The target is a rhodanese domain-containing protein from Dinophyceae.

Target sequence: MEVVSLPVSEPSVIKGLREPLVIDARDPNEVEGCKGGAALLSSINVPFNVDGQSQSERPTLAADFQAKLEAAGILPEDKSAAIVTHCGSGGRGGKAAQVLRGLGYANAHNGGSADKIRAAQG

Starting minibinder sequence: MLEFSQNFLKKLVEAGENKRQEMVDFLDEEIKKGKVSKKFLKDLKAEVKKAKTKYEIYLAFLRTREKHA

In silico complex, binder last:
């Protein structure tokens, strides 16, 4: 079952978030290669895909991503905390945000790319 | 402006997974390297000592960066 990507949030929405947890949902090689921009210093990489496999190749990716988030132990106890996700272009970032909303993080947003978040926060 | 090695935040959070002393040791090594401001690292060290969760370590980093911006 595919999870549906949330649209990229407007820059003003991203700018208005206080102390957001930024999750970089890119594959590790995309972080190294700066796809969508150099890694934000205040971000944590939790890849949405598994071994480069997309959601069409691996239907369990949303559940796998939820398990990775839980294992990483970085999620706020306060479900109202701001979270911003992104990837290279925003597709996986929006899926990551939707998974987080399903976990109760109503203030989770798709930031699109590292460059877009950097621009909005600056 | 602060200059960081790539993955600094990742290494800090990973060190915190083990023990508080390992977080302190990681930060003390970074102070010795001199690649990141001693003032920043000492402020961060004080805040991470108070952190009880990985999310609180992340917040400590974020707030210390903002203080030194």
């Amino acid at each position: 079952m595919e999870v549906v990507s949330l649209p990229v949030s407007e820059p003003s929405v991203i700018k208005g978030l206080r102390e957001p947890l930024v999750i970089d949902a890119r594959d590790p090689n995309e972080v190294e290669g700066c796809k969508g921009g150099a890694a934000l210093l205040s971000s944590i990489n939790v890849p949405f895909n598994v071994d480069g496999q997309s959601q069409s190749e691996r239907p369990t990716l949303a559940a796998d991503f939820q398990a990775k988030l839980e294992a990483a132990g970085i999620l706020p106890e306060d479900k109202s905390a701001a979270i911003v996700t992104h990837c290279g272009s925003g597709g996986r970032g929006g899926k990551a945000a939707q998974v987080l909303r399903g976990l109760g993080y109503a203030n989770a947003h798709n930031g699109g790319s590292a460059d877009k978040i950097r621009a909005a926060q600056g | 402006m602060l200059e960081f090695s790539q993955n600094f935040l990742k290494k800090l959070v990973e060190a915190g997974e083990n023990k508080r002393q390992e977080m302190v040791d990681f930060l003390d090594e970074e102070i010795k390297k001199g690649k990141v401001s001693k003032k920043f690292l000492k402020d961060l060290k004080a805040e991470v000592k108070k952190a009880k969760t990985k999310y609180e370590i992340y917040l400590a980093f974020l707030r210390t960066r903002e203080k030194h911006a």

All structures and binding effects described here are computer predictions, not measurements.

## Design 1: F4L+Y55N+L62A+R65A

In the starting binder, Phe4 of helix 1 rests on target Leu41. On helix 4, Tyr55 touches target Pro76, Leu62 touches Glu19, and Arg65 lies against Leu41 and hydrogen-bonds to Ser42. The design is predicted to bind much more weakly and cannot be placed reliably. Every substitution shrinks a contacting side chain, probably removing too much surface, so the starting binder remains the incumbent.

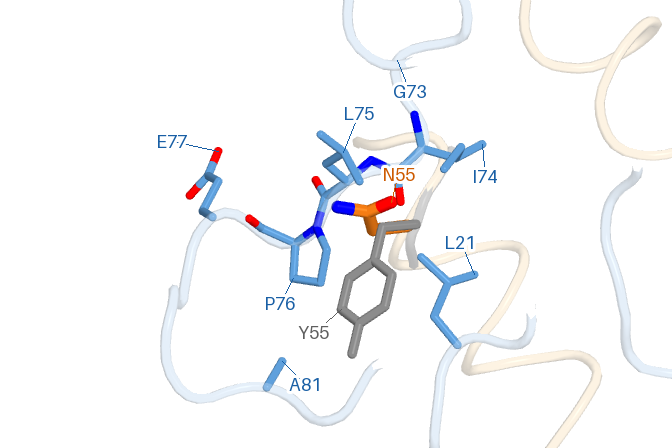
Y55N, overlaid on the earlier pose near target Leu21, Leu75 and Pro76, with the old side chain gray, the new one orange and target residues blue. Dashes in these pictures mark polar contacts in a single prediction; the text goes by what most predictions agree on, which may be fewer bonds.

## Design 2: K54R

Binder Lys54, on helix 4, hydrogen-bonds to the backbone of target Ala72 and lies against Gly73 and Ile74. With arginine there, the design scores far above the incumbent and replaces it. Arg54 keeps the packing but not the hydrogen bond. Elsewhere, binder Leu2 and Ser5 take over from Phe4 on target Leu41, and Leu12 reaches Ile74, while Phe61 and Arg65 let go of Ser42. The gain may owe more to this reseating of helix 1 than to arginine's own contacts.

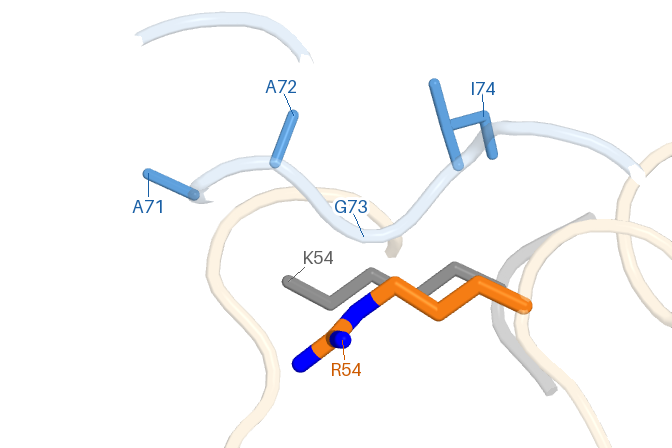
K54R beside target Ala72, Gly73 and Ile74.

## Design 3: L2R+L9Y+Y58F+R63K

Binder Leu2 touches target Leu41, Leu9 touches Ser42 and Ile44, and Arg63 forms a salt bridge with Glu19. Tyr58 sits against target Leu21, Ser42 and Ile44, hydrogen-bonding to the Val22 and Ser42 backbone. Together the substitutions are predicted to destabilize the complex greatly. The binder adopts a different pose, with Arg2 and Lys63 disengaged, Tyr9 on target Ile44, and Phe58 against Ile44, Ala72 and Ile74. Losing the Tyr58 hydroxyl plausibly removes an anchor, though its effect is not isolated.

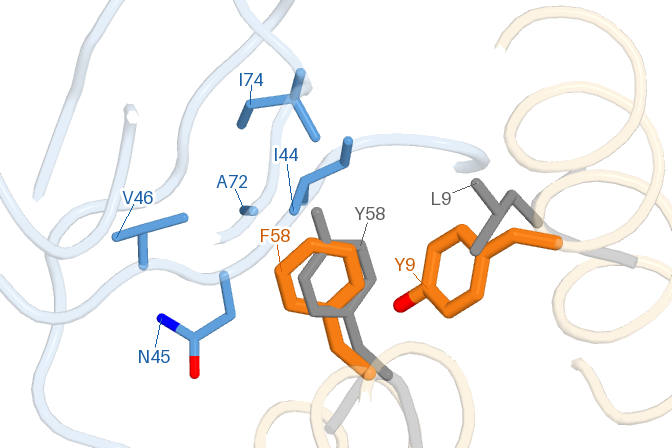
Y58F and L9Y near target Ile44, Ala72 and Ile74, with the old binder overlaid on the new pose.

## Design 4: S5W

Binder Ser5, in helix 1, nestles against target Leu41. Tryptophan here is computed to be unfavorable. It still touches Leu41, and binder Arg54 gains a hydrogen bond to the Ala72 backbone, but binder Leu12 and Val13 separate from target Ile74 and Ala72. The bulky ring may prop the helix away from the surface.

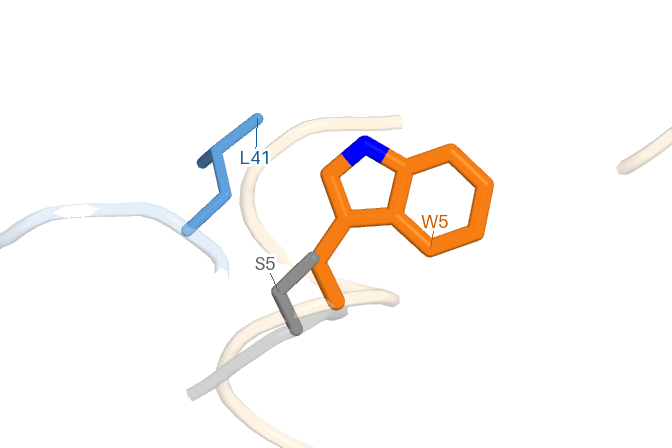
S5W next to target Leu41.

## Design 5: R65L

Binder Arg65, near the end of helix 4, leans on target Leu41. The leucine variant scores far below the incumbent and has no dependable pose. Leucine should suit such a nonpolar neighbor, so the contacts do not explain the drop.

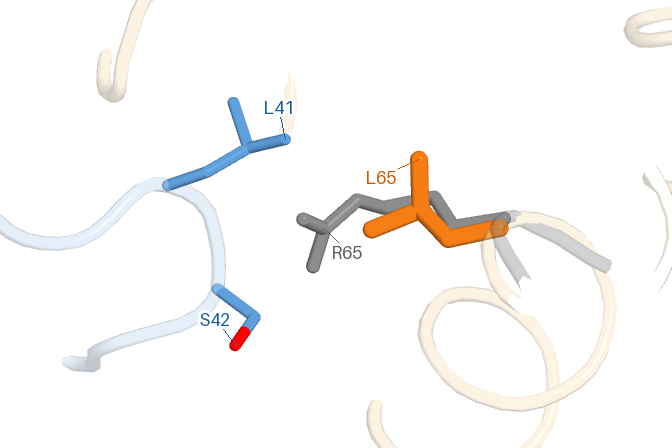
R65L near target Leu41 and Ser42.

## Design 6: L9K+V13P+K42E+R65L

Binder Leu9 covers target Ser42 and Ile44, Val13 meets Ile44 and Ala72, and Arg65 meets Leu41. The binder's Lys42, in helix 3, has no lasting target contact. Weaker binding is predicted for this combination. Lys9 hydrogen-bonds to the backbone of target Leu40, Leu41 and Ser43, and Leu65 retains its Leu41 contact. However, Pro13 only grazes the target, and binder Leu2 and Ser5 leave Leu41. Proline may distort helix 1, offsetting the new bonds.

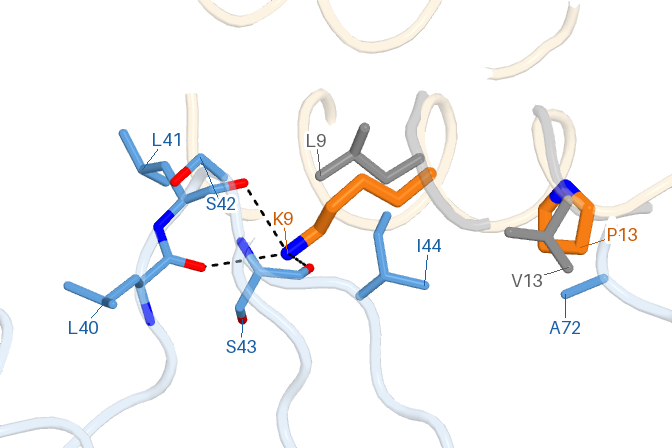
L9K and V13P near target Leu40 to Ile44 and Ala72.

## Design 7: L2I

Binder Leu2, at the start of helix 1, contacts target Leu41. Its isomer isoleucine is predicted to destabilize the complex severely, leaving the binder's placement uncertain. Hydrophobicity hardly changes, so shape is the likelier cause: isoleucine branches closer to the backbone and may fit poorly here.

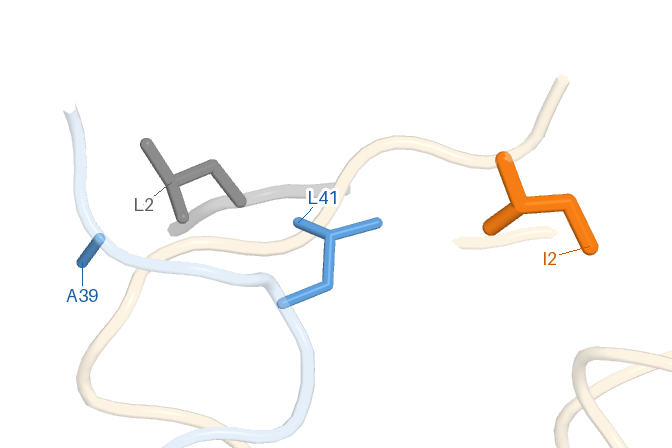
L2I, overlaid on the earlier pose beside target Ala39 and Leu41.

## Design 8: L9H

Binder Leu9 lies over target Ser42 and Ile44. The histidine variant is predicted to bind more tightly and becomes the incumbent, carrying Arg54 with it. His9 keeps both contacts and adds target Ser43. Binder Leu2 also reaches Ala39, and Arg65 recovers its hydrogen bond to Ser42, although Glu66 sits near the like-charged target Glu19. A flat, polar ring probably matches this serine-rich loop better than a purely hydrocarbon side chain.

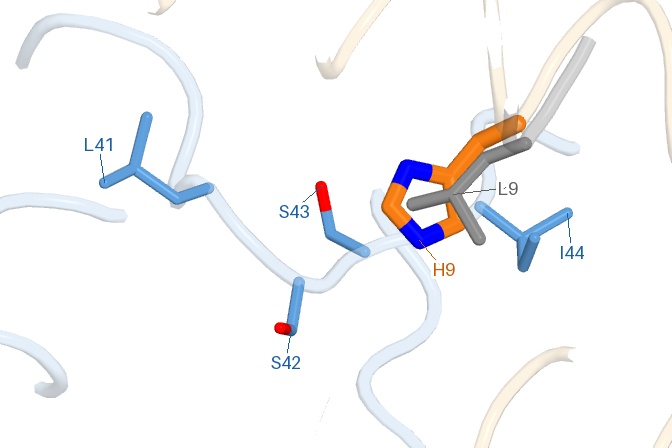
L9H against target Ser42, Ser43 and Ile44.

## Design 9: S5A+T53D+L59R+F61Y

Binder Ser5 rests on target Leu41. The other residues only skim the target: Thr53 at Glu77, Leu59 at Glu19, and Phe61 at Leu41 and Ser42. This set is computed to be strongly unfavorable. Ala5 stays on Leu41, Arg59 forms a salt bridge with Glu19, and Tyr61 hydrogen-bonds to the Leu41 backbone. But Asp53 brings negative charge close to target Glu77, and binder His9 loses its packing on Ser42. Repulsion and a shifted fit may outweigh the added bonds.

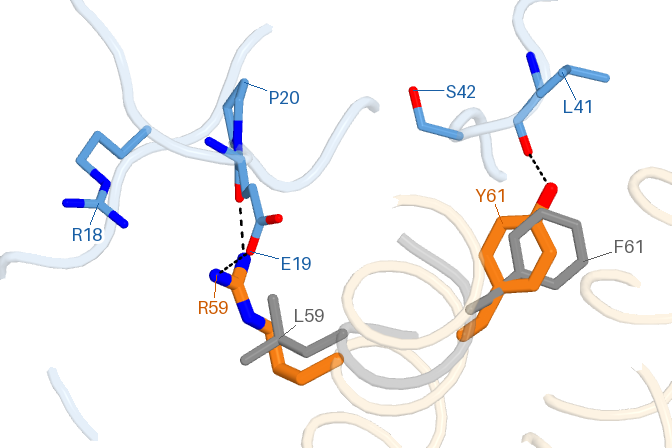
L59R and F61Y near target Glu19, Leu41 and Ser42.

## Design 10: S5F

Phenylalanine replaces binder Ser5, the neighbor of target Leu41. The design scores well below the incumbent, a large loss. Phe5 touches Leu41, but binder Met1 and Leu2 no longer do, and Leu2 also leaves Ala39. As with tryptophan, a large ring seems to keep its own contact at the expense of others along helix 1.

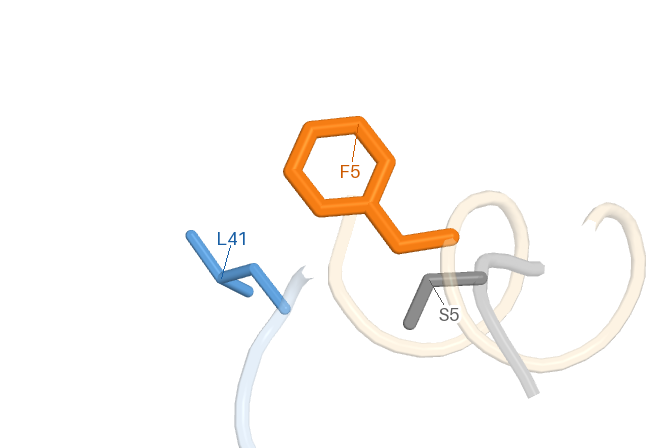
S5F beside target Leu41.

## Design 11: Q6R+R54K+L62Q+E66K

Binder Gln6 brushes target Val31 and Ala39, while Arg54 now hydrogen-bonds to the Ala72 backbone and packs against Gly73 and Ile74. Binder Leu62 touches target Glu19, and Glu66 is close to that same acid. The substitutions are predicted to stabilize the complex, and all pass into the new incumbent alongside His9.

Arg6 settles on target Val31, and Lys54 makes the same contacts as arginine, so the earlier substitution is not essential here. Gln62 keeps Glu19, adds Ser42 and hydrogen-bonds to the Pro20 backbone, while His9 gains a bond to the Ser43 backbone. Lys66 makes no persistent contact but removes the like-charge pairing. Better polar matching probably helps, though no single substitution can be credited.

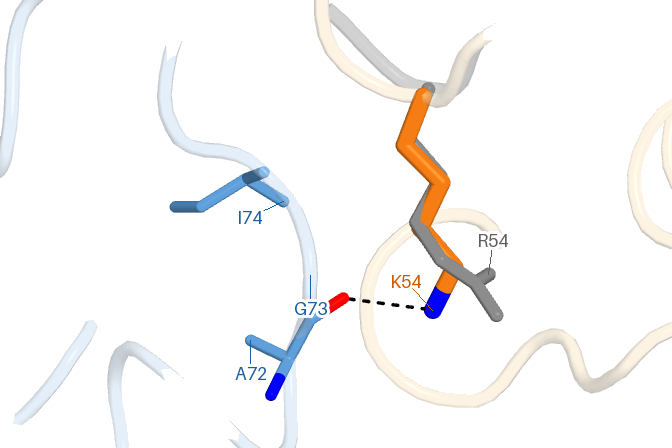
R54K beside target Ala72, Gly73 and Ile74.

## Design 12: M1E+S5F+Y58H+F61L

Binder Met1 and Ser5 touch target Leu41, and Phe61 touches Ser42. Tyr58 hydrogen-bonds to the backbone of target Pro20, Val22 and Ser42. Predicted binding is much weaker with these substitutions. Glu1 and Leu61 disengage, and His58 preserves the packing but bonds only to Ser42, probably being too short to reach further. Phe5, already unfavorable alone, may also contribute.

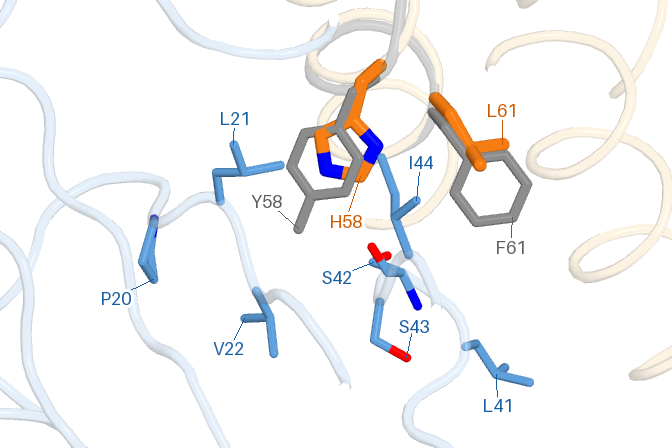
Y58H and F61L near target Pro20, Leu21, Val22, Ser42 and Ile44.

## Design 13: L2V

Binder Leu2 spans target Ala39 and Leu41. Valine is computed to be highly unfavorable, and no reliable pose emerges. Like isoleucine, it branches next to the backbone, which again suggests that this position depends on leucine's shape and reach.

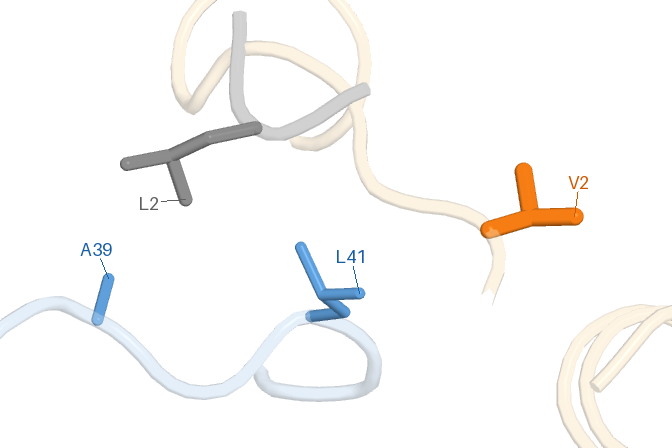
L2V, overlaid on the earlier pose near target Ala39 and Leu41.

## Design 14: R63N

Binder Arg63, on helix 4, forms a salt bridge with target Glu19. With asparagine, the design scores below the incumbent. Asn63 makes only glancing contact with Glu19, and binder Arg6 slips off target Val31. The short, neutral amide cannot form the salt bridge, which likely accounts for the decline.

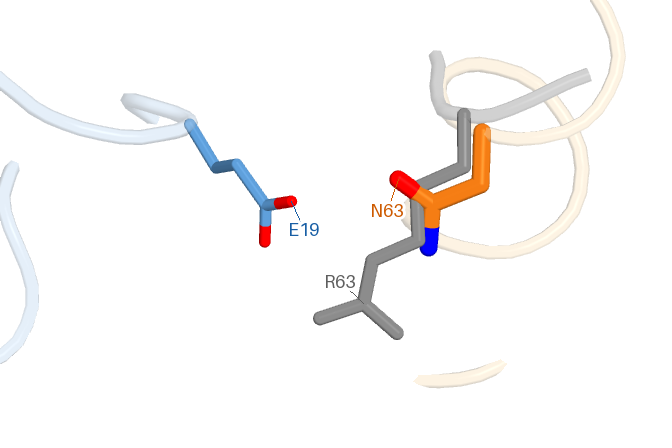
R63N next to target Glu19.

## Design 15: H9N

Binder His9 lies across target Ser42, Ser43 and Ile44 and hydrogen-bonds to the Ser43 backbone. Asparagine is predicted to weaken binding. Asn9 bonds to the backbone of both Leu41 and Ser43 but packs only against Ile44, and binder Leu2, Arg6 and Phe61 each give up contact. Polarity alone appears insufficient; histidine also supplies a compact packing surface.

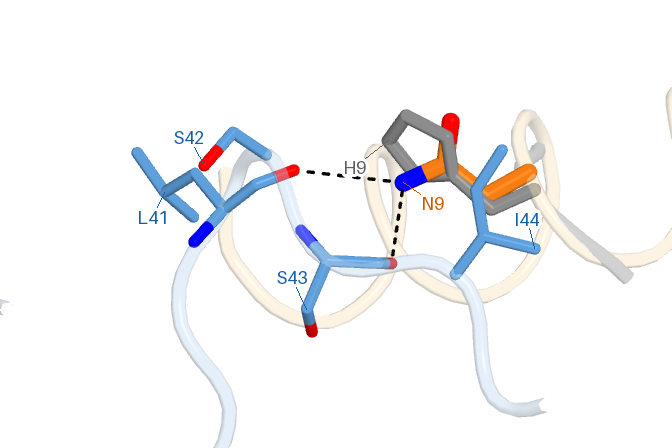
H9N beside target Leu41 to Ile44.

## Design 16: R65L

In the current incumbent, binder Arg65 touches target Leu41 and hydrogen-bonds to Ser42. This time, leucine leaves predicted binding essentially unchanged. Leu65 holds the Leu41 contact, while the hydrogen bond and binder Phe61's contact with Ser42 disappear. The contrast with Design 5 suggests that the cost depends on context, perhaps because His9 and Gln62 now help secure the same target loop. The incumbent keeps Arg65.

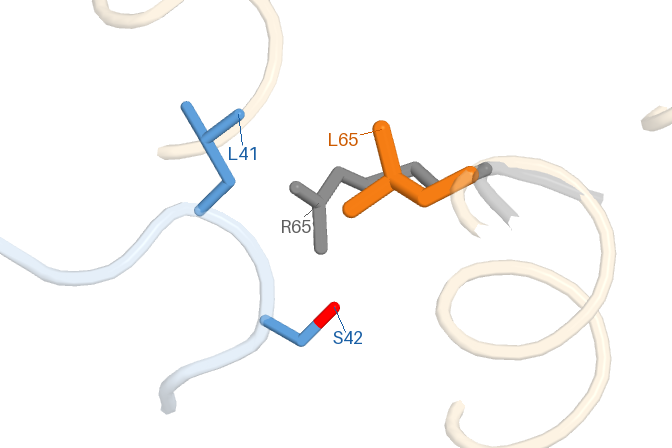
R65L near target Leu41 and Ser42.

## Design 17: S5V+Y55Q+Y58L+Q62R

Binder Ser5 touches target Leu41, and Tyr55 covers Leu21, Leu75 and Pro76. Tyr58 and Gln62 both hydrogen-bond to target backbone around Pro20 and pack against Ser42. The combination is predicted to destabilize the complex substantially. Val5 stays on Leu41 and Arg62 keeps the Pro20 bond, but Gln55 scarcely meets the target and Leu58 retains only Ile44. A new salt bridge from binder Lys66 to target Glu19 apparently cannot offset the losses, most conspicuously those of the tyrosines.

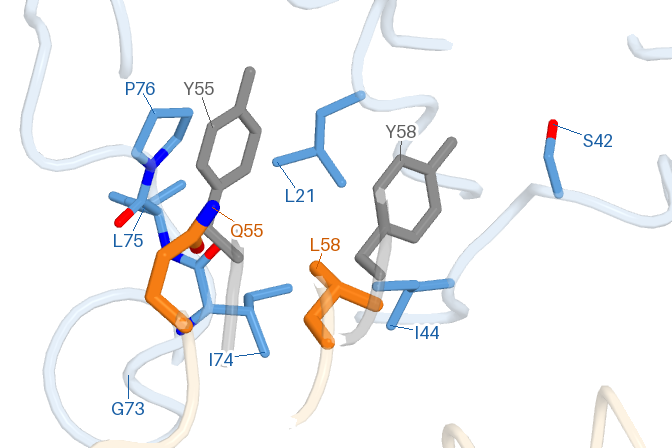
Y58L and Y55Q near target Leu21, Ser42, Ile44, Leu75 and Pro76.

## Design 18: R6L+H9Y+K54F+R63K

Binder Arg6 touches target Val31, His9 lies along Ser42 to Ile44, Lys54 bonds to the Ala72 backbone, and Arg63 pairs with Glu19. The design scores far below the incumbent, with no trustworthy pose. Phenylalanine cannot reproduce lysine's hydrogen bond, and tyrosine may be too large at position 9, but the individual effects cannot be separated.

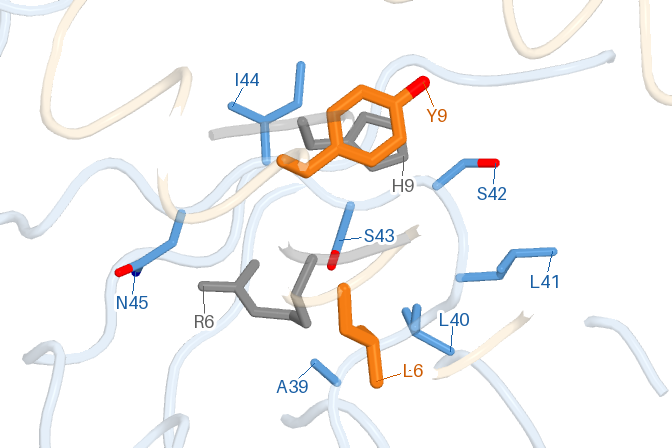
H9Y and R6L near target Ala39 to Asn45.

## What the target wants

Design 11 is the best overall. It differs from the start by Q6R+L9H+L62Q+E66K and is predicted to bind much more tightly.

Final sequence: MLEFSRNFHKKLVEAGENKRQEMVDFLDEEIKKGKVSKKFLKDLKAEVKKAKTKYEIYLAFQRTRKKHA

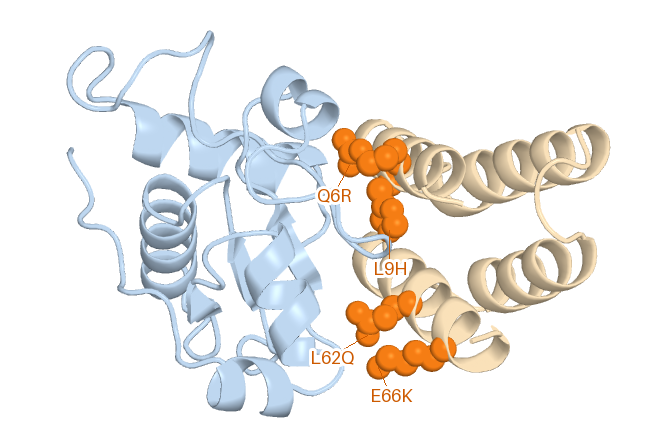
The final complex, with the target pale blue, the binder pale orange and side chains that differ from the start as orange spheres.

The predictions favor a binder that meets the target loop around Leu41 and Ser42 with both helix 1 and helix 4. On helix 1, they favor leucine at position 2, a small serine at 5 and histidine at 9, whose ring combines packing with a backbone hydrogen bond.

On helix 4, Tyr58 appears central, packing against target Leu21 and Ile44 while bonding to exposed backbone, and Tyr55 covers the nonpolar patch around Pro76. Both were replaced only in combinations, so their importance is inferred. Binder position 54 accepts lysine or arginine beside target Ala72 to Ile74. Around target Glu19, the predictions favor Arg63 for the salt bridge and, as part of a group, Gln62 and Lys66. Position 65 tolerates leucine in the final setting, but arginine is the safer choice.

The predictions argue against isoleucine or valine at binder position 2, aromatic bulk at 5, and asparagine at 9 or 63. More tentatively, they discourage proline in helix 1, replacing either tyrosine, and placing acidic side chains near target Glu19 or Glu77.